User: The target is a DUF2147 domain-containing protein from Chitinophagaceae.

Target sequence: MHHMKILSLVLALLFTNLLHAQVSPNQIVGKWMKMPKEDLIIEVYSNGAGYSGKIEWSKDSTKQKGYVIIENLQFDDESDTWENGKIRDPKSGSQYKAAAKLKSDGTLEVLGYKGIKMIGSKRSFRRVK

Starting binder: DEELREEAADLLAISNLWDPLDENAEVFAVRGGSFGSAPPPEYEEVFRLYRELLAEQRRARAQ

Backbone model:
């Protein structure tokens, strides 16, 4: 009886540690500050169909709070990335494909890209504490 | 080569998404989910044209 309880506790602790070592889809949720200028905060949220991001604050008054800049990122558990989203430039209205990766240092890298060759640019964000 | 120039113009537009005409913008080619990598050699001409376009537009803005 005591040995079975101890074994169960050990297995539970091992299982818990394995879960903490993996990237979970909801880790992208939260508020993110654009680096290095720190002039834009995006709030990423789950909308049931995926993950989207809206402007929470910007130093540039033309970028209004509530504007949905990133839409419908889908977590891919093979690559531990959020893929196949759309990103819209609030100034031009141009749309690009979007992806994101959470680095081990806690930085979120957000990509905007286009074309079959998937050329684009990226921007790093830090989590707002 | 007109196709390469169009790709460079597209890259310039995408690079302006975060900060317009940023000479330090991090540009890339995403292949198989790779992030932040240096451009593969076959993309060197596109990135060269991109930087020429960027420099031209930065000069135009300064005038």
């Amino acid at each position: 009886m005591h040995h079975m309880k101890i074994l169960s506790l050990v297995l539970a602790l091992l299982f818990t540690n394995l879960l903490h070592a993996q990237v979970s889809p909801n880790q992208i949720v939260g508020k993110w500050m654009k680096m290095p200028k720190e002039d834009l905060i995006i709030e990423v949220y789950s909308n049931g169909a995926g993950y989207s991001g809206k402007i929470e604050w910007s130093k540039d008054s033309t970028k209004q709070k509530g504007y949905v800049i990133i839409e419908n990122l889908q977590f891919d558990d093979e690559s531990d990335t959020w893929e196949n989203g759309k990103i819209r430039d609030p100034k031009s209205g141009s749309q690009y494909k979007a992806a994101a990766k959470l680095k081990s240092d806690g930085t979120l890298e957000v990509l905007g890209y286009k074309g079959i060759k998937m050329i684009g640019s990226k921007r790093s964000f830090r989590r707002v504490k | 080569d007109e196709e390469l120039r169009e790709e460079a113009a597209d890259l310039l537009a995408i690079s302006n998404l975060w900060d317009p005409l940023d000479e330090n913008a991090e540009v890339f080619a995403v292949r198989g989910g790779s992030f932040g990598s240096a451009p593969p050699p076959e993309y060197e001409e596109v990135f060269r044209l991109y930087r020429e376009l960027l420099a031209e537009q930065r000069r135009a803005r300064a005038q």

Reply: All structures and binding effects here are computed, not measured.

User: The first step is D19Y/F35Y. Binder Asp19 forms salt bridges with target Lys34, Lys37 and Arg123, while binder Phe35 rests against target Thr81, Ala99, Ala100, Lys101 and Leu111. How does affinity compare with the start?

Reply: It is predicted to fall far short, so the start remains the running best. Tyr19 loses the salt bridges and meets target Asp39, while Tyr35 keeps only target Ala99 and Leu111. Both lost charge pairing and poorer packing may contribute.

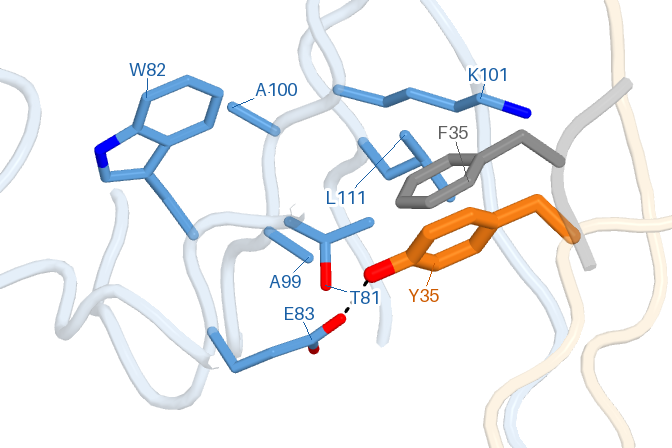
F35Y near target Ala99, Lys101 and Leu111, with the old side chain gray, the new one orange and target residues blue. Only one of the repeated predictions is pictured each time, with dashes for its possible hydrogen bonds; the text follows the consensus of the predictions, so the two can differ.

User: Binder Ser34, in a loop, has no lasting target contact. What happens to binding with S34P?

Reply: Predicted binding goes up, and S34P is carried forward. Pro34 nestles against target Ala99, Tyr113 and Met118, although binder Trp18 loses some packing. The proline ring probably suits this largely nonpolar patch and may steady the loop.

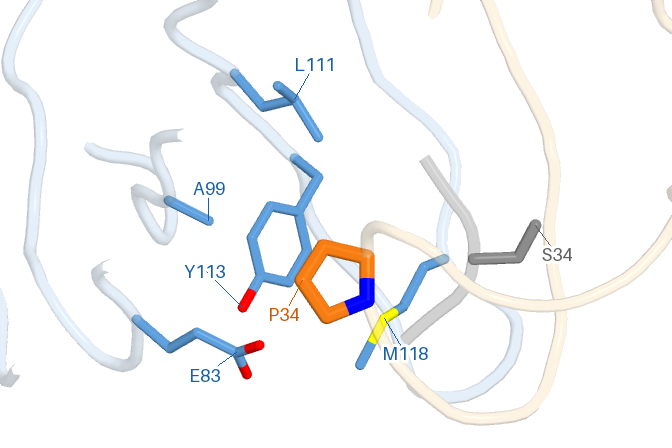
S34P near target Ala99, Tyr113 and Met118, with the old binder laid onto the new pose.

User: Binder Asp10 pairs with target Lys114. Binder Phe28, on the strand, lies against target Leu111, Tyr113, Gly120 and Ser121, with a backbone hydrogen bond to Gly120. What's the verdict on D10E/F28S?

Reply: Unfavourable, with weaker predicted binding. Glu10 only grazes target Lys114, and Ser28 keeps the backbone bond without the ring's packing. Either loss could be responsible.

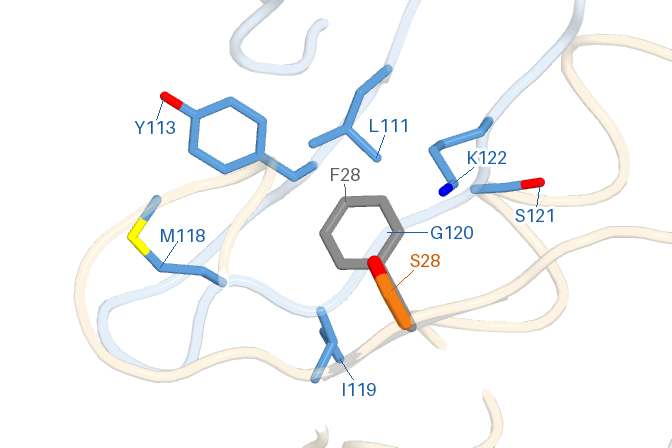
F28S near target Leu111, Tyr113 and Gly120.

User: S15V/F28S replaces that ring along with binder Ser15, which brushes target Ser121 from the first helix. How does it compare with the running best?

Reply: Its computed affinity is far lower. The binder shifts, leaving Val15 and Ser28 only glancing contacts around target Ser121. Losing the ring may loosen the strand, though this pair cannot isolate that.

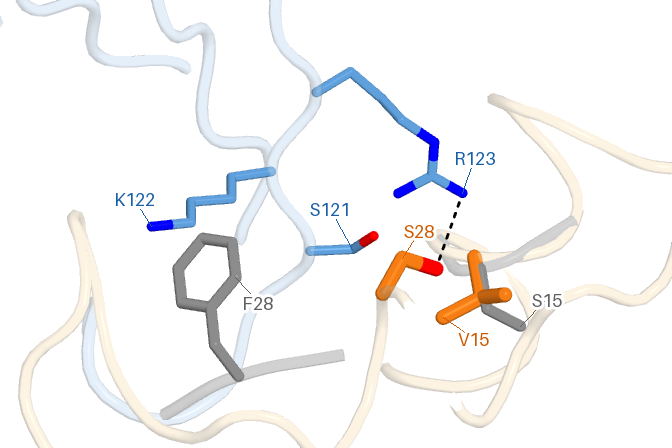
S15V/F28S near target Ser121, Lys122 and Arg123, with the old binder laid onto the new pose.

User: Binder Ala13, in the first helix, skims target Tyr96. What does A13N do to binding?

Reply: Binding is expected to stay put, and the change is not kept. Asn13 also just skims that tyrosine, suggesting a peripheral position.

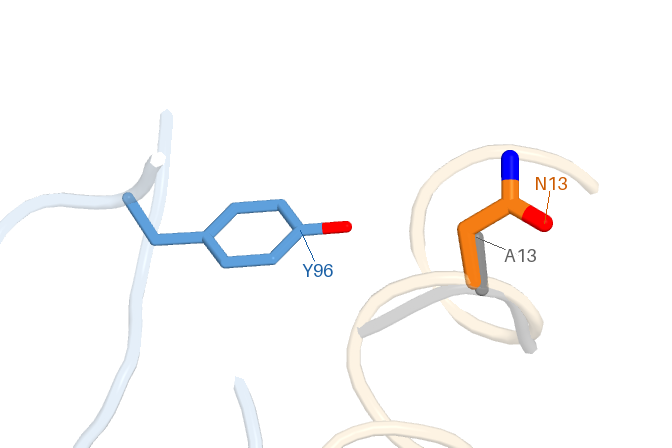
A13N beside target Tyr96.

User: What's the verdict on F28S alone, removing the binder's ring from target Leu111 and Tyr113?

Reply: Very unfavourable, with much weaker predicted binding. Ser28 holds no stable contact, even through its backbone, and binder Pro34 loses target Tyr113. Serine is probably too small and polar to cover this surface.

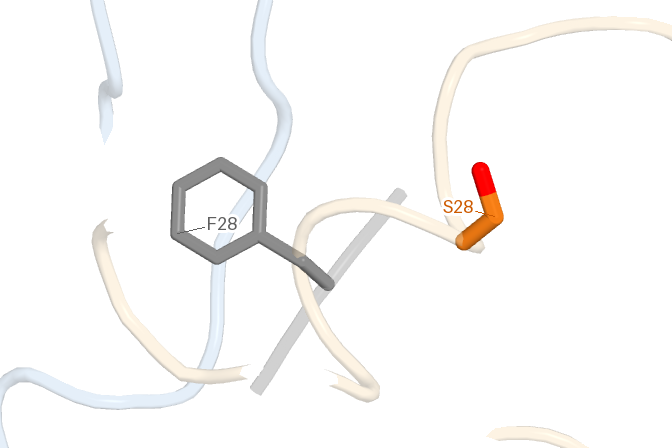
F28S with the old binder laid onto the new pose and no target residue close enough to draw.

User: How does F28P compare with the running best, where binder Phe28 supplies both that packing and the backbone bond to target Gly120?

Reply: It falls far short in predicted affinity. The pose moves, Pro28 finds no steady partner, and binder Asp19 loses target Lys37. Proline lacks both an aromatic ring and a backbone NH, so it likely suits neither the packing nor the strand pairing.

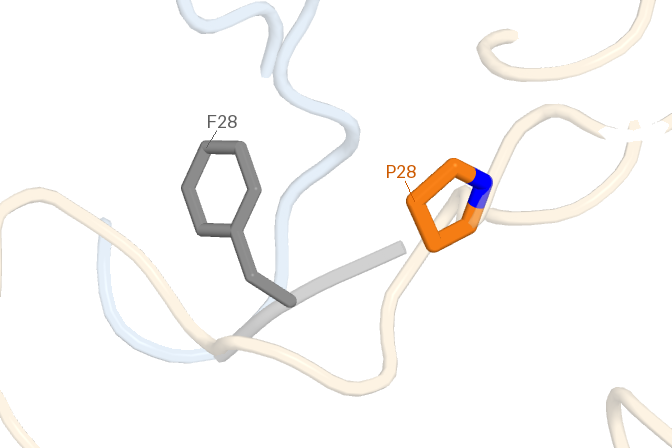
F28P with the old binder laid onto the new pose and no target residue within drawing range.

User: Binder Asp10 bridges to target Lys114, and binder Ser15 grazes target Ser121. What happens with D10E/S15V?

Reply: Modelled binding goes down. Glu10 keeps the salt bridge, Val15 remains marginal, and binder Trp18 even gains packing, so the contacts don't explain the drop.

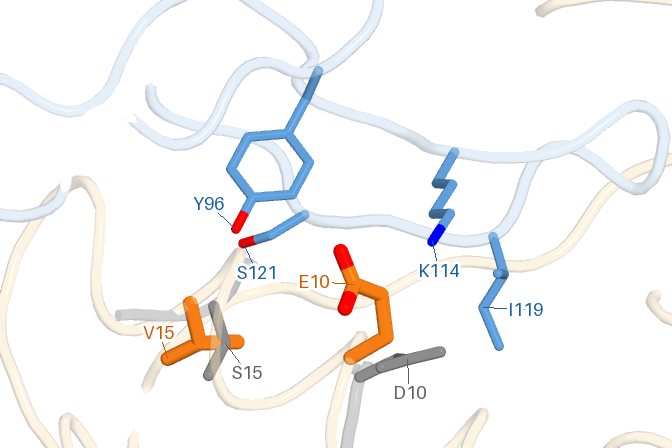
D10E/S15V near target Lys114 and Ser121.

User: Binder Trp18, in the first helix, sits against target Ile87, Val110, Arg123 and Phe125, while binder Phe35 covers the patch around target Ala99. What's the verdict on W18Q/F35E?

Reply: Strongly unfavourable for predicted binding. The binder cannot be placed reliably, so its new contacts are unknown. Swapping two aromatics for polar side chains plausibly removes much of the hydrophobic contact.

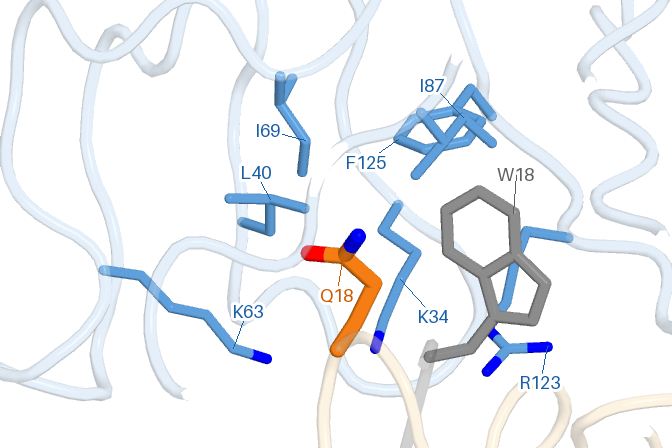
W18Q with target Ile87, Arg123 and Phe125.

User: Binder Tyr43, in the second helix, leans on target Lys117. How does Y43V compare with the running best?

Reply: It matches closely in predicted affinity and is not kept. Val43 touches target Lys117 and Ile119, so an aromatic ring seems dispensable here.

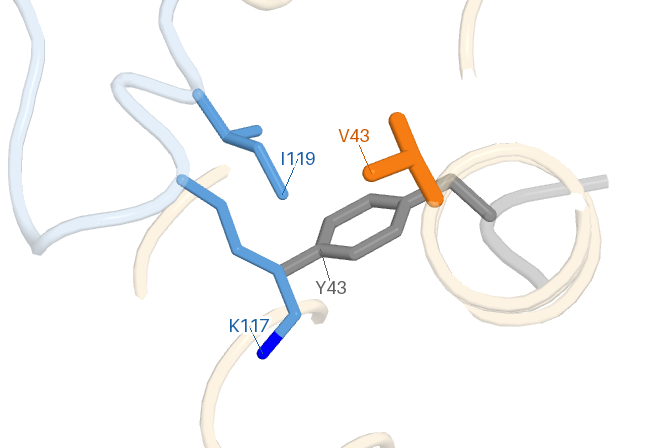
Y43V beside target Lys117 and Ile119.

User: Binder Asp22, in a loop, pairs with target Arg123, and binder Phe35 contacts target Ala99, Leu111 and their neighbours. What happens with D22E/F35Y?

Reply: Computed binding drops sharply, with no dependable pose to read contacts from. Both variants carrying Tyr35 fare badly, hinting that its hydroxyl fits poorly, but each also alters a salt-bridging aspartate.

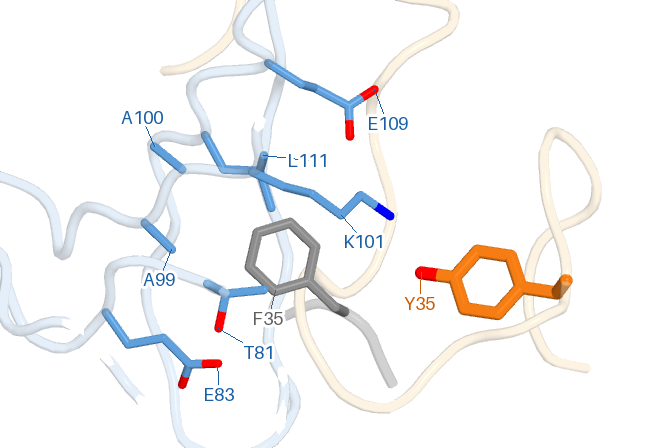
F35Y near target Ala99, Lys101 and Leu111, with the variant laid onto the earlier pose.

User: What's the verdict on S15D/F35G, replacing that same ring and the binder serine that brushes target Ser121?

Reply: Very unfavourable, with far weaker modelled binding. In a shifted pose, Asp15 gains a hydrogen bond to target Ser121 and a salt bridge to target Arg123, while Gly35 has no lasting contact. The new polar links apparently cannot make up for the lost packing.

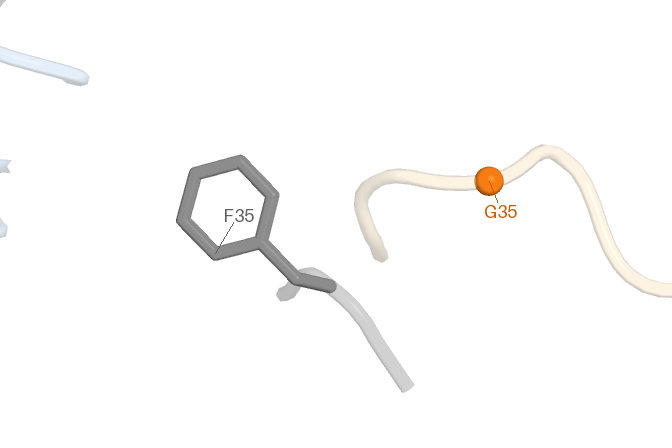
F35G with the old binder laid onto the new pose and no target residue near enough to show.

User: F28G/Y43D takes the binder's rings off the target's Leu111 patch and Lys117, respectively. How does it compare with the running best?

Reply: It is predicted to fall short. Gly28 retains only the backbone bond to target Gly120, and Asp43 forms a salt bridge with target Lys117. The missing Phe28 ring is the likelier cause, given the earlier steps.

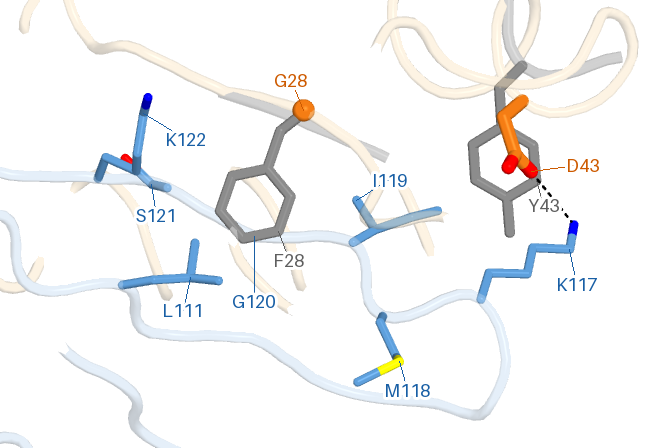
F28G/Y43D near target Leu111, Lys117 and Gly120.

User: In the binder's loops, Glu23 has no persistent target contact, and Val30 bonds backbone to backbone with target Met118. What happens with E23P/V30S?

Reply: Binding is predicted to rise, and both changes join S34P. Pro23 still lacks a steady partner and Ser30 keeps the same bond, so contacts don't explain the gain. Proline might stiffen its loop, but neither change is tested alone.

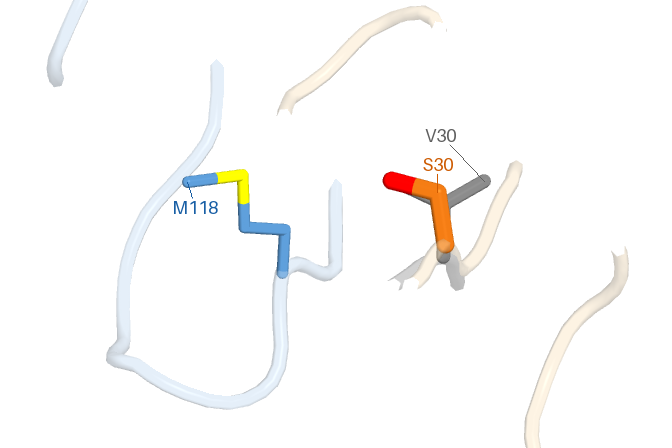
V30S beside target Met118.

User: Binder Asp10 still pairs with target Lys114, and binder Ser15 still skims target Ser121. What's the verdict on D10E/S15V in this background?

Reply: Neutral: predicted binding is about unchanged, and the pair is not kept. Glu10 preserves the salt bridge and Val15 stays peripheral. Since the pair fares worse earlier, its effect may depend on the surrounding sequence.

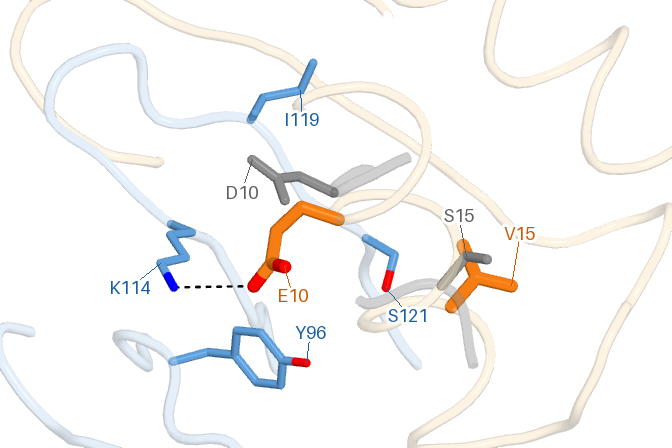
D10E/S15V with target Tyr96, Lys114, Ile119 and Ser121.

User: Binder Ala29, on the strand, grazes target Met118 and Ile119, while binder Tyr43 rests on target Lys117 and Ile119. How does A29S/Y43K compare with the running best?

Reply: It outperforms it in predicted affinity, and both changes are kept. Ser29 hydrogen-bonds to the backbone of target Met118, while binder Ser30 loses its bond there. Lys43 bonds to the backbone of target Lys117 and lies against target Ile119. Side-chain donors reaching this stretch of backbone may be what helps, though the credit cannot be divided.

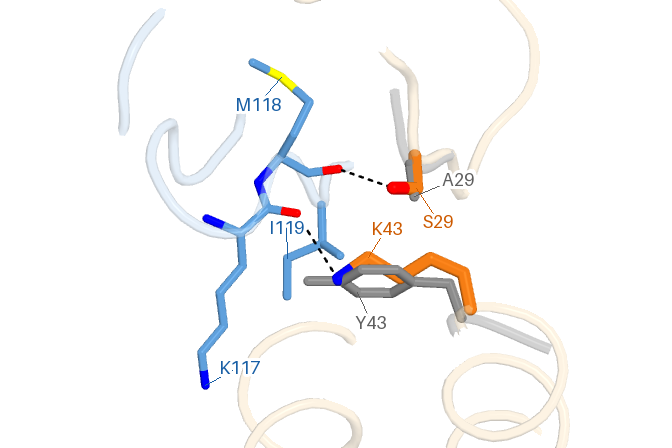
A29S/Y43K beside target Lys117, Met118 and Ile119.

User: Binder Glu7, in the first helix, touches target Lys117 and Ile119. Binder Trp18 fills the site around target Ile87 and Phe125, with backbone hydrogen bonds to target Lys34 and Lys63. What happens with E7Q/W18Q?

Reply: Expected binding falls steeply, and no reliable pose emerges. Both variants carrying Gln18 behave this way, which points to the lost tryptophan without isolating it.

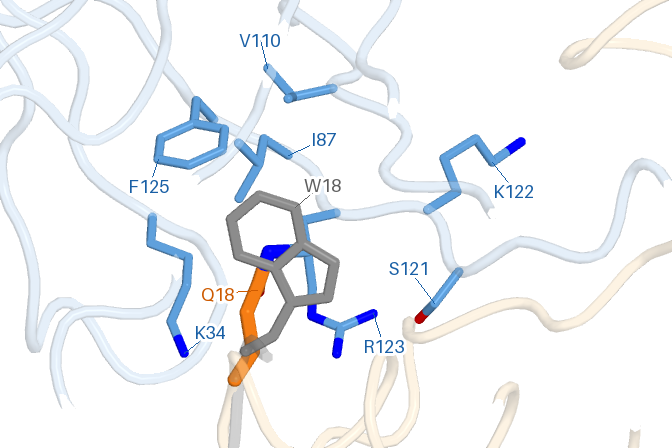
W18Q with target Lys34, Ile87, Val110 and Phe125.

User: Which design is best overall?

Reply: The one carrying E23P/A29S/V30S/S34P/Y43K, which has a confidently modelled interface and is predicted to bind far better than the start.

Its sequence: DEELREEAADLLAISNLWDPLDPNAEVFSSRGGPFGSAPPPEKEEVFRLYRELLAEQRRARAQ

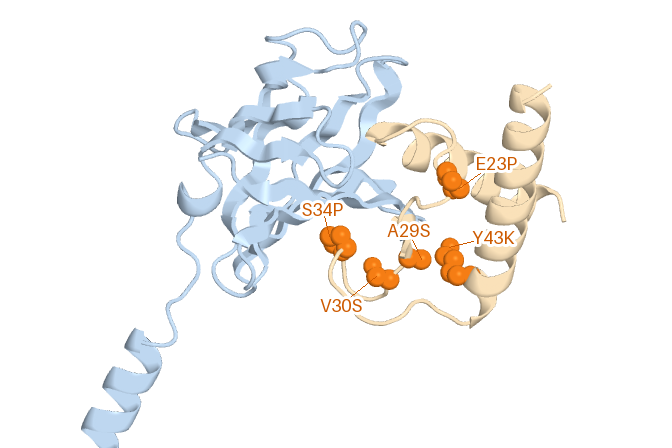
The final complex, with the target pale blue, the binder pale orange and side chains that differ from the start as orange spheres.

User: What does this target want from a binder?

Reply: The predictions favour three aromatic anchors on the binder: Trp18 against target Ile87, Val110 and Phe125; Phe28 against target Leu111 and Tyr113; and Phe35 around target Ala99. Only Phe28 is tested alone, but every variant replacing any of them fares worse.

Around these, the best model keeps binder Leu11, Ile14 and Leu17 as a nonpolar helix face and pairs the binder's strand with target Gly120 and Lys122. Acidic binder residues meet the target's positive charges: Asp10 with Lys114, Asp19 with Lys34, Lys37 and Arg123, and Asp22 with Arg123.

The predictions also favour proline at binder position 34, Pro23 together with Ser30, and hydrogen-bond donors at 29 and 43 together. They argue against small residues or proline at 28, and against trading an aromatic anchor for polar contacts, even new salt bridges.